Prp from Thermoactinomycetaceae is a ribosomal processing cysteine protease, and it was the target for the 121-residue nanobody examined here.

Target sequence: MIQVTITRDSQGRLERVVMDGHADFGEYGRDIVCAAVSGVAIGLANATEKLLGVRIHGDADEVSGGHLECQLPKGLAPDVEERVRLLMEAMATSLQSIADEYRSFVKVTENTL

Starting nanobody: QVQLQESGGGLVQPGGSLRLSCAASGRTSGISFMSWFRQAPGKEREFVATAYGSGALTFYADSVQGRFTVSRDNAKNTVYLQMNSLKPEDTAVYYCAILQSTEDGEAELYWGQGTQVTVSS

Structure prediction before any mutation:
């Protein structure tokens, strides 16, 4: 089971996305689902850095251990923060779509700060 | 049941290109992932690429990133693999695979028969 934890502030805005674990499916099905989940997260994290100059994730090796964490940095200018939050919302939305279809392999949990 | 038929394999020189196709037929509802795997002689079958949903979201193994492009045509239930800048290490049997979701949130994996790609002088 891949566990996706989405953390929002008191206004419902994205603060953090954490992914842990692996899909419990035959080896090749695991490869497909894990590739999609990690690709969404890493792809949007890299896009955030390239487009906005903002790093939201750790170094590349985190995904190989079945853990990835994306965090909204503190101290951003308000217009930059809004754009970073939009990209993190796109990430969360894409992960939820996969989880809705593959409920036995991906679970999304939401927390409020 | 879903049936998968690959085509487009062949012999190509290093640096060349090939385009693979795989058409799905039968009970094709619920096909969220259309994927490519490959198996080189003496090696395990490995993930290459997948296209999710509409095909706007695509994912690749590191070894092919930037050289291969997966795409799908949902009206034809067909997935494609455009392979550019081919290297001898890309030599393998390429398999189409689909992951078909079920109403209970489970999935079934279906395989094509494979198509040979050989990259050689």
């Amino acid at each position: 089971m891949i566990q996706v934890t989405i953390t929002r502030d008191s206004q419902g805005r994205l603060e953090r996305v954490v992914m842990d674990g692996h899909a419990d499916f035959g080896e090749y099905g695991r490869d497909i689902v894990c590739a999609a989940v990690s690709g969404v997260a890493i792809g949007l994290a890299n896009a955030t850095e390239k487009l906005l100059g903002v790093r939201i994730h750790g170094d590349a090796d985190e995904v190989s251990g079945g853990h990835l964490e994306c965090q909204l940095p503190k101290g951003l200018a308000p217009d930059v923060e809004e754009r970073v939050r939009l990209l993190m919302e796109a990430m969360a939305t894409s992960l939820q779509s996969i989880a809705d279809e593959y409920r036995s392999f991906v679970k999304v949990t939401e927390n409020t700060l | 049941q879903v049936q998968l038929q690959e085509s487009g394999g062949g012999l190509v020189q290093p640096g060349g290109s090939l385009r693979l196709s795989c058409a799905a037929s039968g009970r094709t509802s619920g096909i969220s992932f259309m994927s490519w795997f490959r198996q080189a002689p003496g090696k395990e079958r490995e993930f290459v690429a997948t296209a999710y949903g509409s095909g706007a979201l695509t994912f690749y193994a590191d070894s092919v990133q930037g050289r291969f492009t997966v795409s799908r045509d949902n009206a034809k239930n067909t997935v494609y693999l455009q392979m550019n800048s081919l290297k001898p290490e890309d030599t393998a049997v390429y398999y189409c695979a689909i992951l078909q979701s079920t109403e209970d949130g489970e999935a079934e994996l279906y395989w094509g028969q494979g198509t040979q790609v050989t990259v050689s002088s």

The site on the target was largely helical. It took in a stretch from Tyr28 to Val40, including Ile32, Ala35 and Ala36, together with Ile98 and Glu101 and a loop carrying Tyr102, Ser104 and Phe105. Both chains are numbered sequentially, without an antibody numbering scheme.

Every structure, and every verdict on whether binding rose, fell or held steady, came from computation rather than measurement. Each mutant was built from and compared with the best design up to that point, called the reference. Every swap was made in the nanobody.

## Mutant 1: position 54

The first swap was serine 54 to glycine, in CDR2, where the serine had no stable contact with the target. It was predicted to help binding, and the mutant became the reference. Gly54 made no stable contact either, so the interface did not explain the gain. Glycine allows unusual backbone angles and may have eased a turn in the loop.

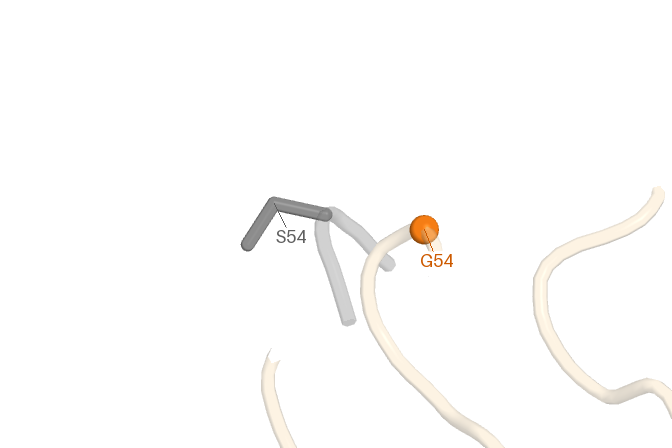
Serine 54 to glycine, with no target residue near enough to draw; close-ups show the old side chain in gray, the new one in orange and target residues in blue. Dashes in these pictures mark polar contacts in a single prediction; only those that persist from model to model count as bonds in the text.

## Mutant 2: position 105

Next came glycine 105 to leucine, in CDR3. The glycine backbone had formed hydrogen bonds with the target's Arg103 and Ser104. The swap was expected to impair binding and was dropped. Leu105 lay against Arg103, but those bonds disappeared, as did contacts from the nanobody's Glu103, Glu106 and Ala107. A bulky, greasy side chain may have been awkward beside this polar part of the target.

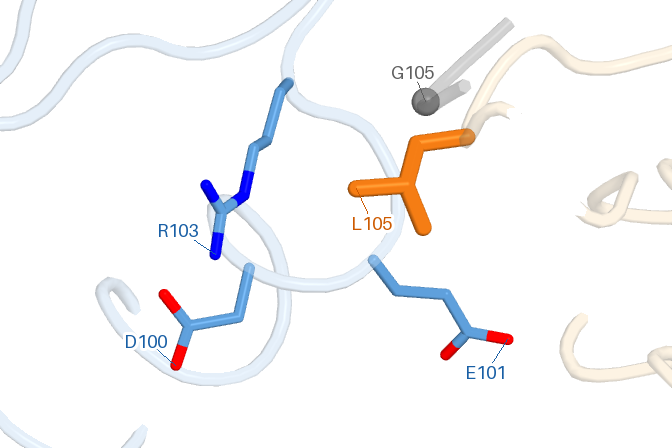
Glycine 105 to leucine, with the target's Asp100, Glu101 and Arg103.

## Mutant 3: position 35

Serine 35 to glycine removed a small CDR1 side chain that touched the target's Ile32. The modelled interaction was essentially undisturbed, and the reference stayed. Gly35 had no lasting contact, which suggested that the serine had contributed little to the packing around Ile32.

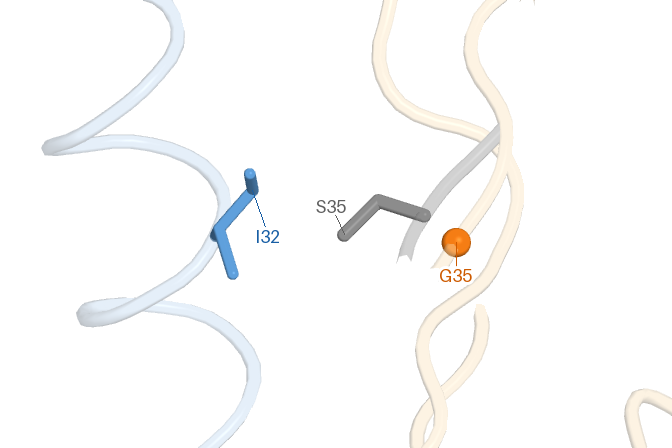
Serine 35 to glycine, with the target's Ile32.

## Mutant 4: position 59

Phenylalanine 59 to alanine removed a CDR2 ring that covered the target's Ala35, Ala36, Gly39 and Val40. The prediction showed no real change in binding, and the swap was not kept. Ala59 reached only Ala35, but the nanobody's Leu57 now met Val40 and its Tyr52 hydrogen-bonded to the target's Glu101. These neighbours may have made up for the missing ring.

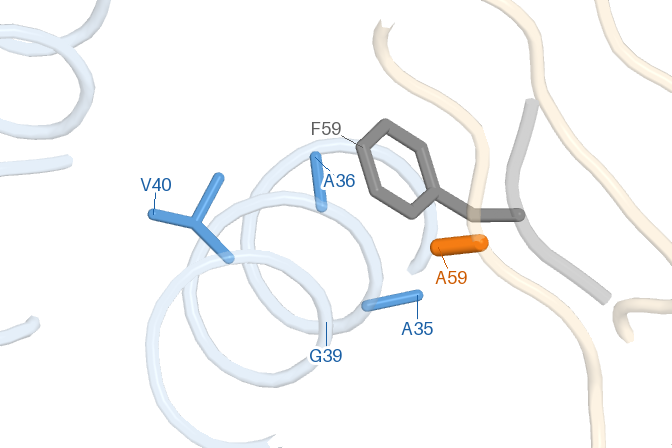
Phenylalanine 59 to alanine, with the target's Ala35, Ala36, Gly39 and Val40.

## Mutant 5: positions 35 and 99

This mutant combined serine 35 to valine with leucine 99 to isoleucine. The serine had touched the target's Ile32, while the leucine, in CDR3, had packed against Gly29 and Tyr102 and made a backbone hydrogen bond to the latter. The pair was predicted to hurt binding severely and was discarded. No reliable complex emerged. Both new residues branch close to the backbone and might have crowded the interface, but neither could be blamed individually.

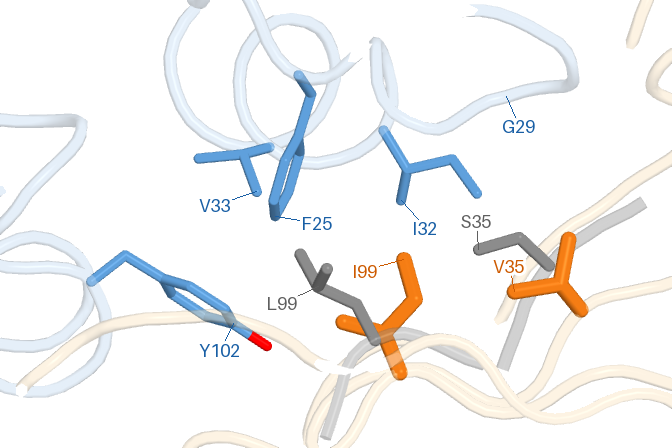
Serine 35 to valine and leucine 99 to isoleucine, with the target's Phe25, Gly29, Ile32, Val33 and Tyr102.

## Mutant 6: positions 59 and 105

Phenylalanine 59 to methionine was paired with glycine 105 to glutamine. The ring had covered the target helix between Ala35 and Val40, and the glycine backbone had bonded to the target's Arg103 and Ser104. Together the swaps were computed to impair binding greatly, so the reference stood. The nanobody could not be placed with confidence, leaving no contacts to explain the loss or divide it between the swaps.

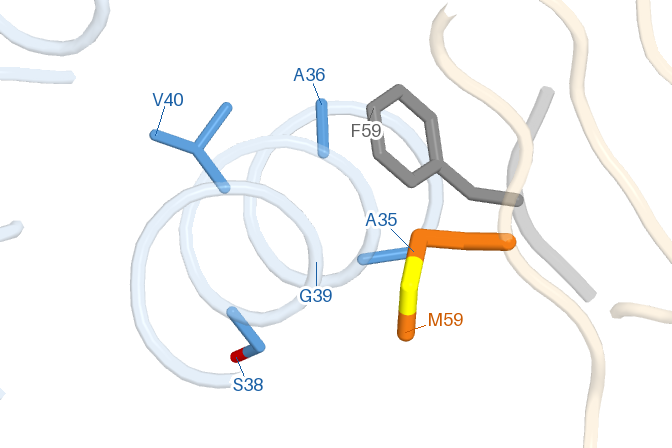
Phenylalanine 59 to methionine, with the target's Ala35, Ala36, Ser38, Gly39 and Val40.

## Mutant 7: positions 99 and 104

Leucine 99 to phenylalanine came with aspartate 104 to leucine, both in CDR3. Leu99 had rested against the target's Gly29 and Tyr102, whereas the aspartate had only grazed its Arg103. The computed interaction was badly undermined, and neither swap was retained. There was no trustworthy structure to inspect. The ring may have been too large, or losing a charge near the arginine may have mattered.

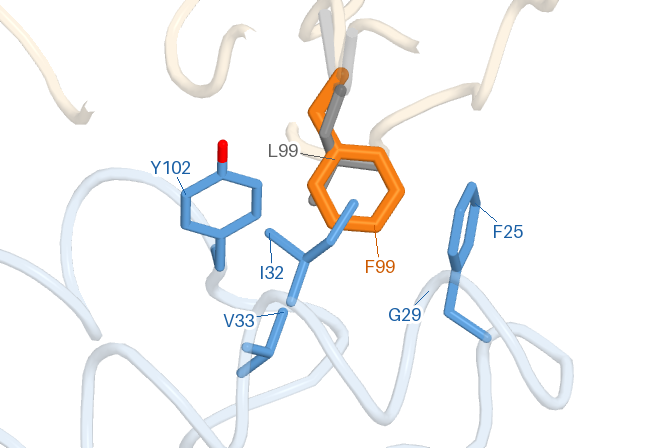
Leucine 99 to phenylalanine, with the target's Phe25, Gly29, Ile32, Val33 and Tyr102.

## Mutant 8: positions 59 and 109

Here the swaps were phenylalanine 59 to isoleucine and leucine 109 to isoleucine. Phe59 had spanned the target's Ala35 to Val40 patch, and Leu109, in CDR3, had leaned on its Tyr28. The predicted result was a decrease in binding, and the mutant was set aside. Ile109 still touched Tyr28, but Ile59 fell short of Val40, and the nanobody's Thr50 left the target's Ile32. Packing may have loosened, though either swap could have been responsible.

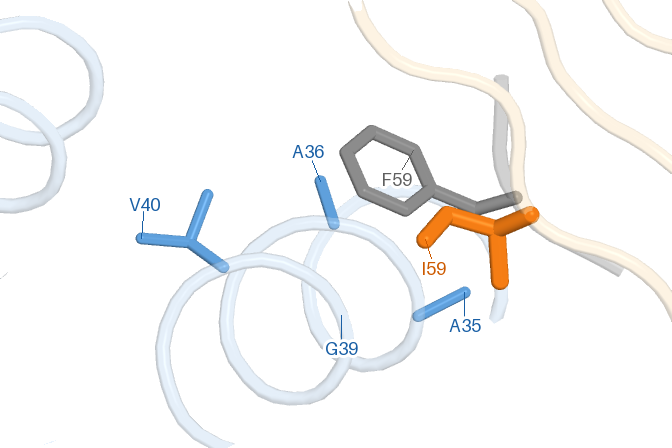
Phenylalanine 59 to isoleucine, with the target's Ala35, Ala36, Gly39 and Val40.

## Mutant 9: position 101

Serine 101 to leucine replaced a CDR3 residue that hydrogen-bonded to the target's Glu101 and packed against both it and Tyr102. The swap was predicted to hurt binding and was not adopted. Leu101 kept the packing but had no hydroxyl for the bond. Although the nanobody's Tyr52 gained a bond to Glu101, its Glu103 and Gly105 lost backbone hydrogen bonds with the target loop. A small polar residue seemed better suited to sit beside the glutamate.

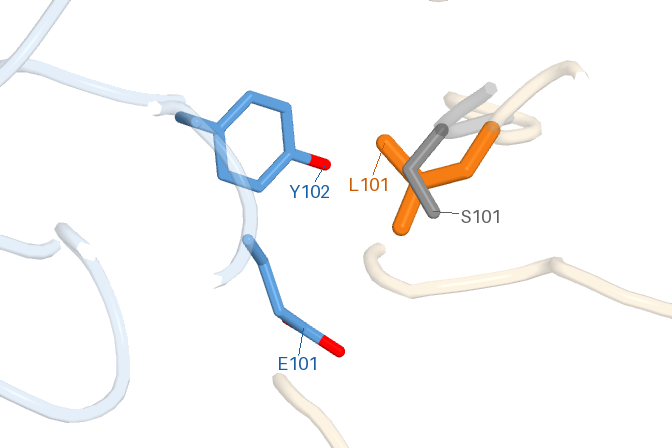
Serine 101 to leucine, with the target's Glu101 and Tyr102.

## Mutant 10: position 52

Tyrosine 52 to leucine exchanged a CDR2 ring that lay against the target's Ile98. It was expected to impair binding, and the tyrosine stayed. Leu52 still touched Ile98, so the contacts alone did not account for the decline. The broad aromatic face may simply have covered the isoleucine better.

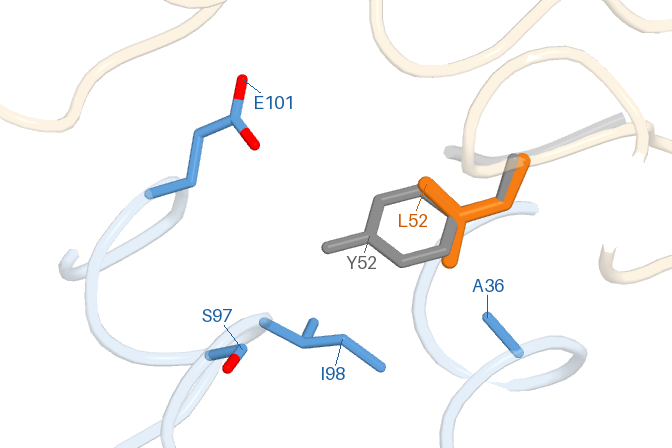
Tyrosine 52 to leucine, with the target's Ala36, Ser97, Ile98 and Glu101.

## Mutant 11: position 52

Tyrosine 52 to serine put a small polar residue in place of the same ring beside the target's Ile98. The predicted interaction was heavily undermined, and the reference was unchanged. No convincing binding arrangement was found. Tyrosine, leucine and serine thus fell in order of size, suggesting that this position needed nonpolar bulk and that a hydroxyl alone was insufficient.

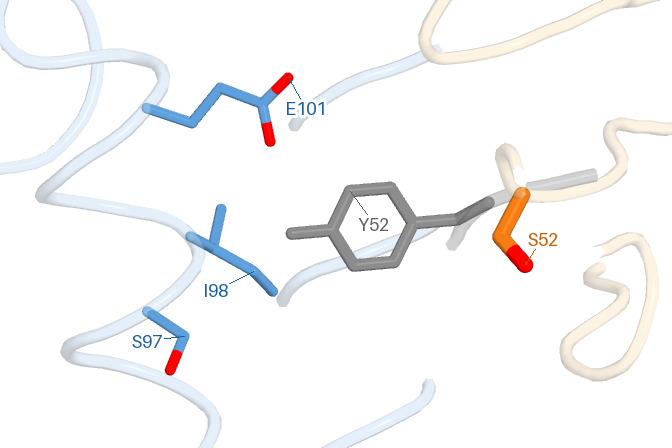
Tyrosine 52 to serine, with the target's Ser97, Ile98 and Glu101.

## Mutant 12: position 32

Serine 32 to tyrosine enlarged a CDR1 residue that hydrogen-bonded to the target's Glu101 and touched its Tyr102. The computed effect on binding was a large decrease, and the swap was dropped. The mutant gave no dependable complex. A likely explanation was that the ring had no room so close to those two target side chains.

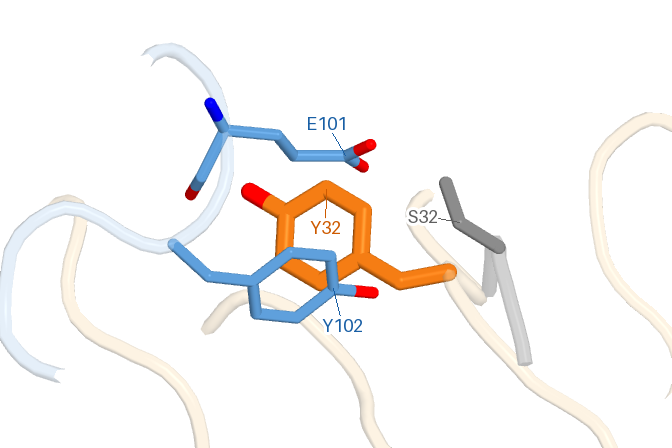
Serine 32 to tyrosine, laid onto the earlier design's pose, with the target's Glu101 and Tyr102.

## Mutant 13: position 109

Leucine 109 to phenylalanine introduced a ring where the leucine had packed against the target's Tyr28. It was predicted to hurt binding sharply and was not kept. The placement of the nanobody became uncertain. Aromatic rings can stack well, but this space, near the nanobody's Phe37, Arg45 and Trp111 contacts with Tyr28, may have fitted leucine's shape too closely to admit one.

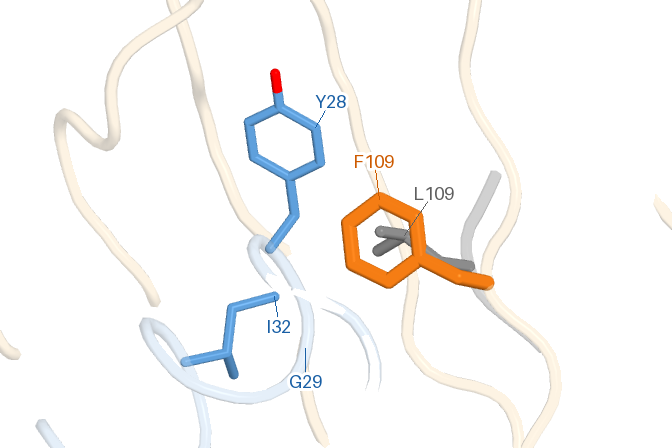
Leucine 109 to phenylalanine, with the target's Tyr28, Gly29 and Ile32.

## Mutant 14: positions 31 and 101

Isoleucine 31 to leucine, in CDR1, was combined with serine 101 to threonine. The isoleucine had no persistent target contact, while the serine had bonded to the target's Glu101 and touched its Tyr102. The pair was predicted to improve binding, and this mutant became the reference.

Leu31 packed against Glu101 and made a backbone hydrogen bond to Tyr102. Thr101 preserved the serine's hydrogen bond and packing while adding a methyl group. Meanwhile the nanobody's Ser32 lost its contacts, and its Glu103 lost a bond to the target's Arg103. The new arrangement apparently outweighed these losses, but the credit could not be assigned to either swap alone.

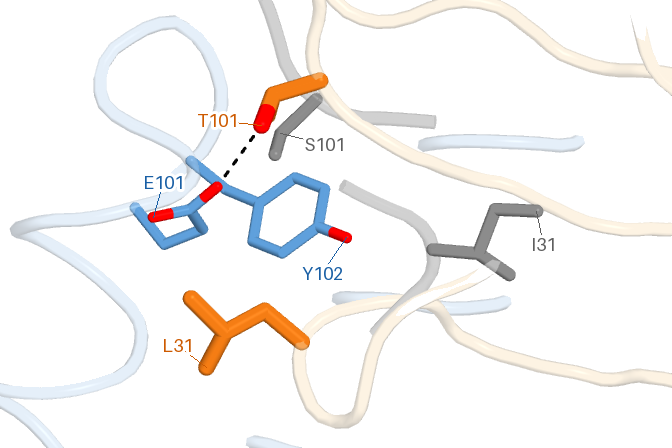
Isoleucine 31 to leucine and serine 101 to threonine, with the target's Glu101 and Tyr102.

## Mutant 15: position 105

Glycine 105 to leucine was tried on the new reference, in which the glycine no longer held a stable target contact. The modelled interaction was undermined, and glycine remained. Leu105 again lay against the target's Arg103. Broken hydrogen bonds from the glycine could not explain the loss this time, which pointed tentatively to the leucine itself or its effect on loop shape.

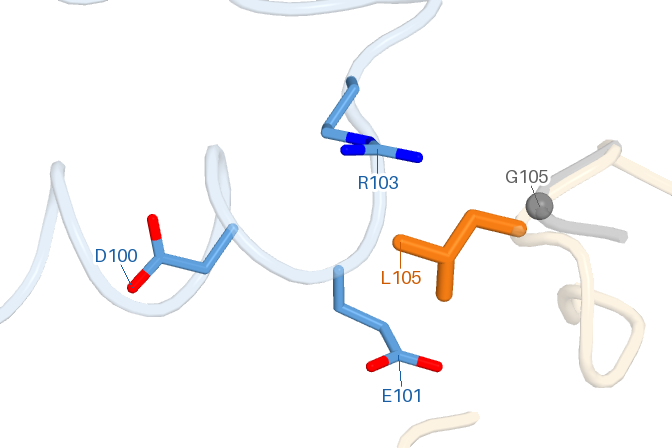
Glycine 105 to leucine, with the target's Asp100, Glu101 and Arg103.

## Mutant 16: position 28

Threonine 28 to isoleucine altered a CDR1 residue that had no lasting contact with the target. The prediction was an increase in binding, and the mutant became the reference. Ile28 also stayed clear of the target. Any benefit was presumably indirect, perhaps through the shape of the loop carrying Leu31 and Phe33.

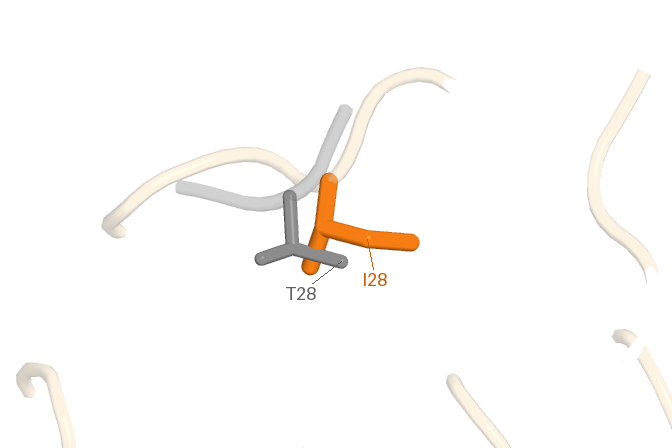
Threonine 28 to isoleucine, with no target residue near enough to draw.

## Mutant 17: position 33

Phenylalanine 33 to leucine replaced a CDR1 ring seated among the target's Ile32, Ala36 and Tyr102. It was predicted to hurt binding greatly and was discarded. Leu33 touched all three and the target's Val33 as well. However, the nanobody's Phe47 and Thr50 lost Ile32, and its Phe59 lost Val40. The ring may have set the fit of the surrounding surface, a role that one extra contact could not replace.

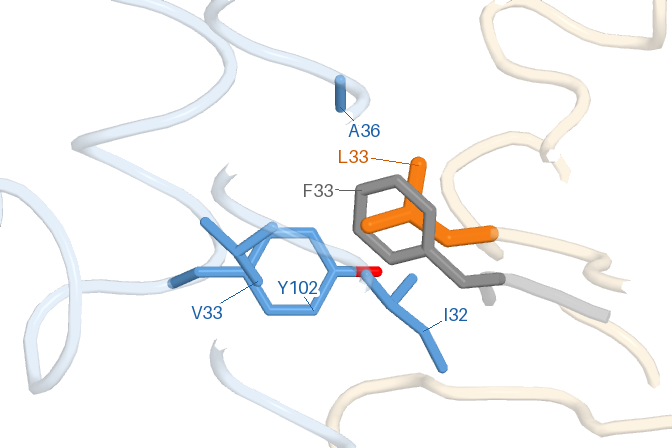
Phenylalanine 33 to leucine, with the target's Ile32, Val33, Ala36 and Tyr102.

## Mutant 18: position 105

Glycine 105 to glutamine added a polar side chain where the reference had no stable target contact. It was expected to make little difference to binding and was not carried forward. Gln105 rested against the target's Arg103, as leucine had, and its amide may have suited those charged surroundings better. This hinted that methionine had caused the trouble in mutant 6, although the reference had changed since then.

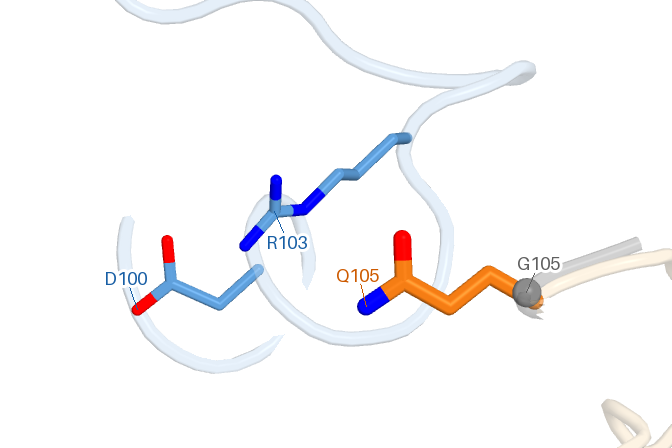
Glycine 105 to glutamine, with the target's Asp100 and Arg103.

## Mutant 19: positions 59 and 105

Phenylalanine 59 to valine was joined with glycine 105 to leucine. The ring had covered the target's Ala35, Ala36, Gly39 and Val40, and the glycine had no regular partner. The computed interaction was largely undisturbed, and the reference stayed. Val59 touched only Ala35, Leu105 met the target's Arg103, and the nanobody's Thr50 lost Ile32. As in mutant 4, its Leu57 took over the contact with Val40. Valine may have offset the cost of Leu105, but it was never tested alone.

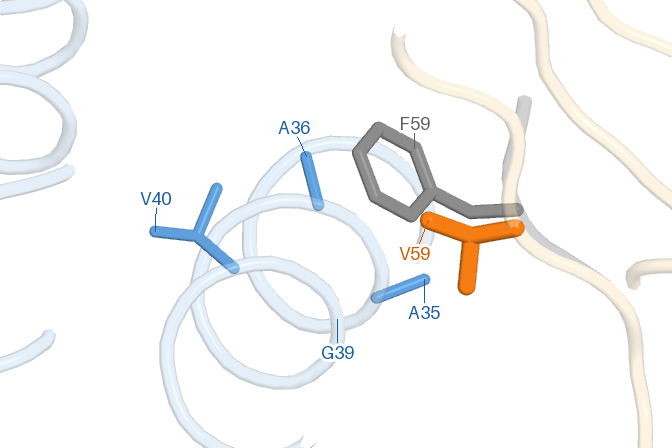
Phenylalanine 59 to valine, with the target's Ala35, Ala36, Gly39 and Val40.

## What the predictions favored

The best design was mutant 16, which carried threonine 28 to isoleucine, isoleucine 31 to leucine, serine 54 to glycine and serine 101 to threonine. Its predicted binding was far better than that of the starting nanobody, and its interface was modelled with moderate confidence.

Final nanobody: QVQLQESGGGLVQPGGSLRLSCAASGRISGLSFMSWFRQAPGKEREFVATAYGGGALTFYADSVQGRFTVSRDNAKNTVYLQMNSLKPEDTAVYYCAILQTTEDGEAELYWGQGTQVTVSS

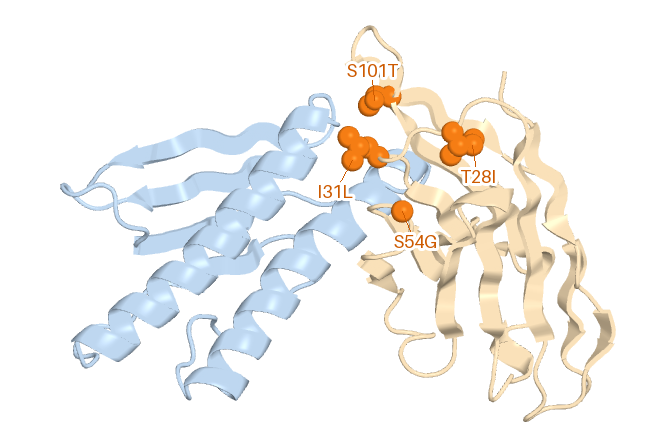
The whole final complex, with the target in pale blue, the nanobody in pale orange and the side chains that differ from the start as orange spheres.

The predictions favored a closely fitted nonpolar surface over the target's helices. The nanobody needed aromatic rings at Phe33, against the target's Ile32, Ala36 and Tyr102, and at Tyr52, against its Ile98. Leucine was preferred at positions 99 and 109, facing the target's Tyr102 and Tyr28 respectively, although position 99 was only changed in pairs. The framework residues Phe37, Arg45, Phe47 and Trp111 completed the surface around the target's Tyr28 and Ile32 but were never varied.

Beside the target's Glu101, the models favored a small hydroxyl-bearing residue at nanobody position 101, best as threonine together with Leu31. Away from the interface they preferred Gly54 and Ile28. Position 35 tolerated glycine and position 59 tolerated alanine, with no gain from either.

The swaps to avoid, by these predictions, were those that shrank the rings at nanobody positions 33 and 52, introduced rings at 32 or 109, or put leucine at 101 or, on its own, at 105.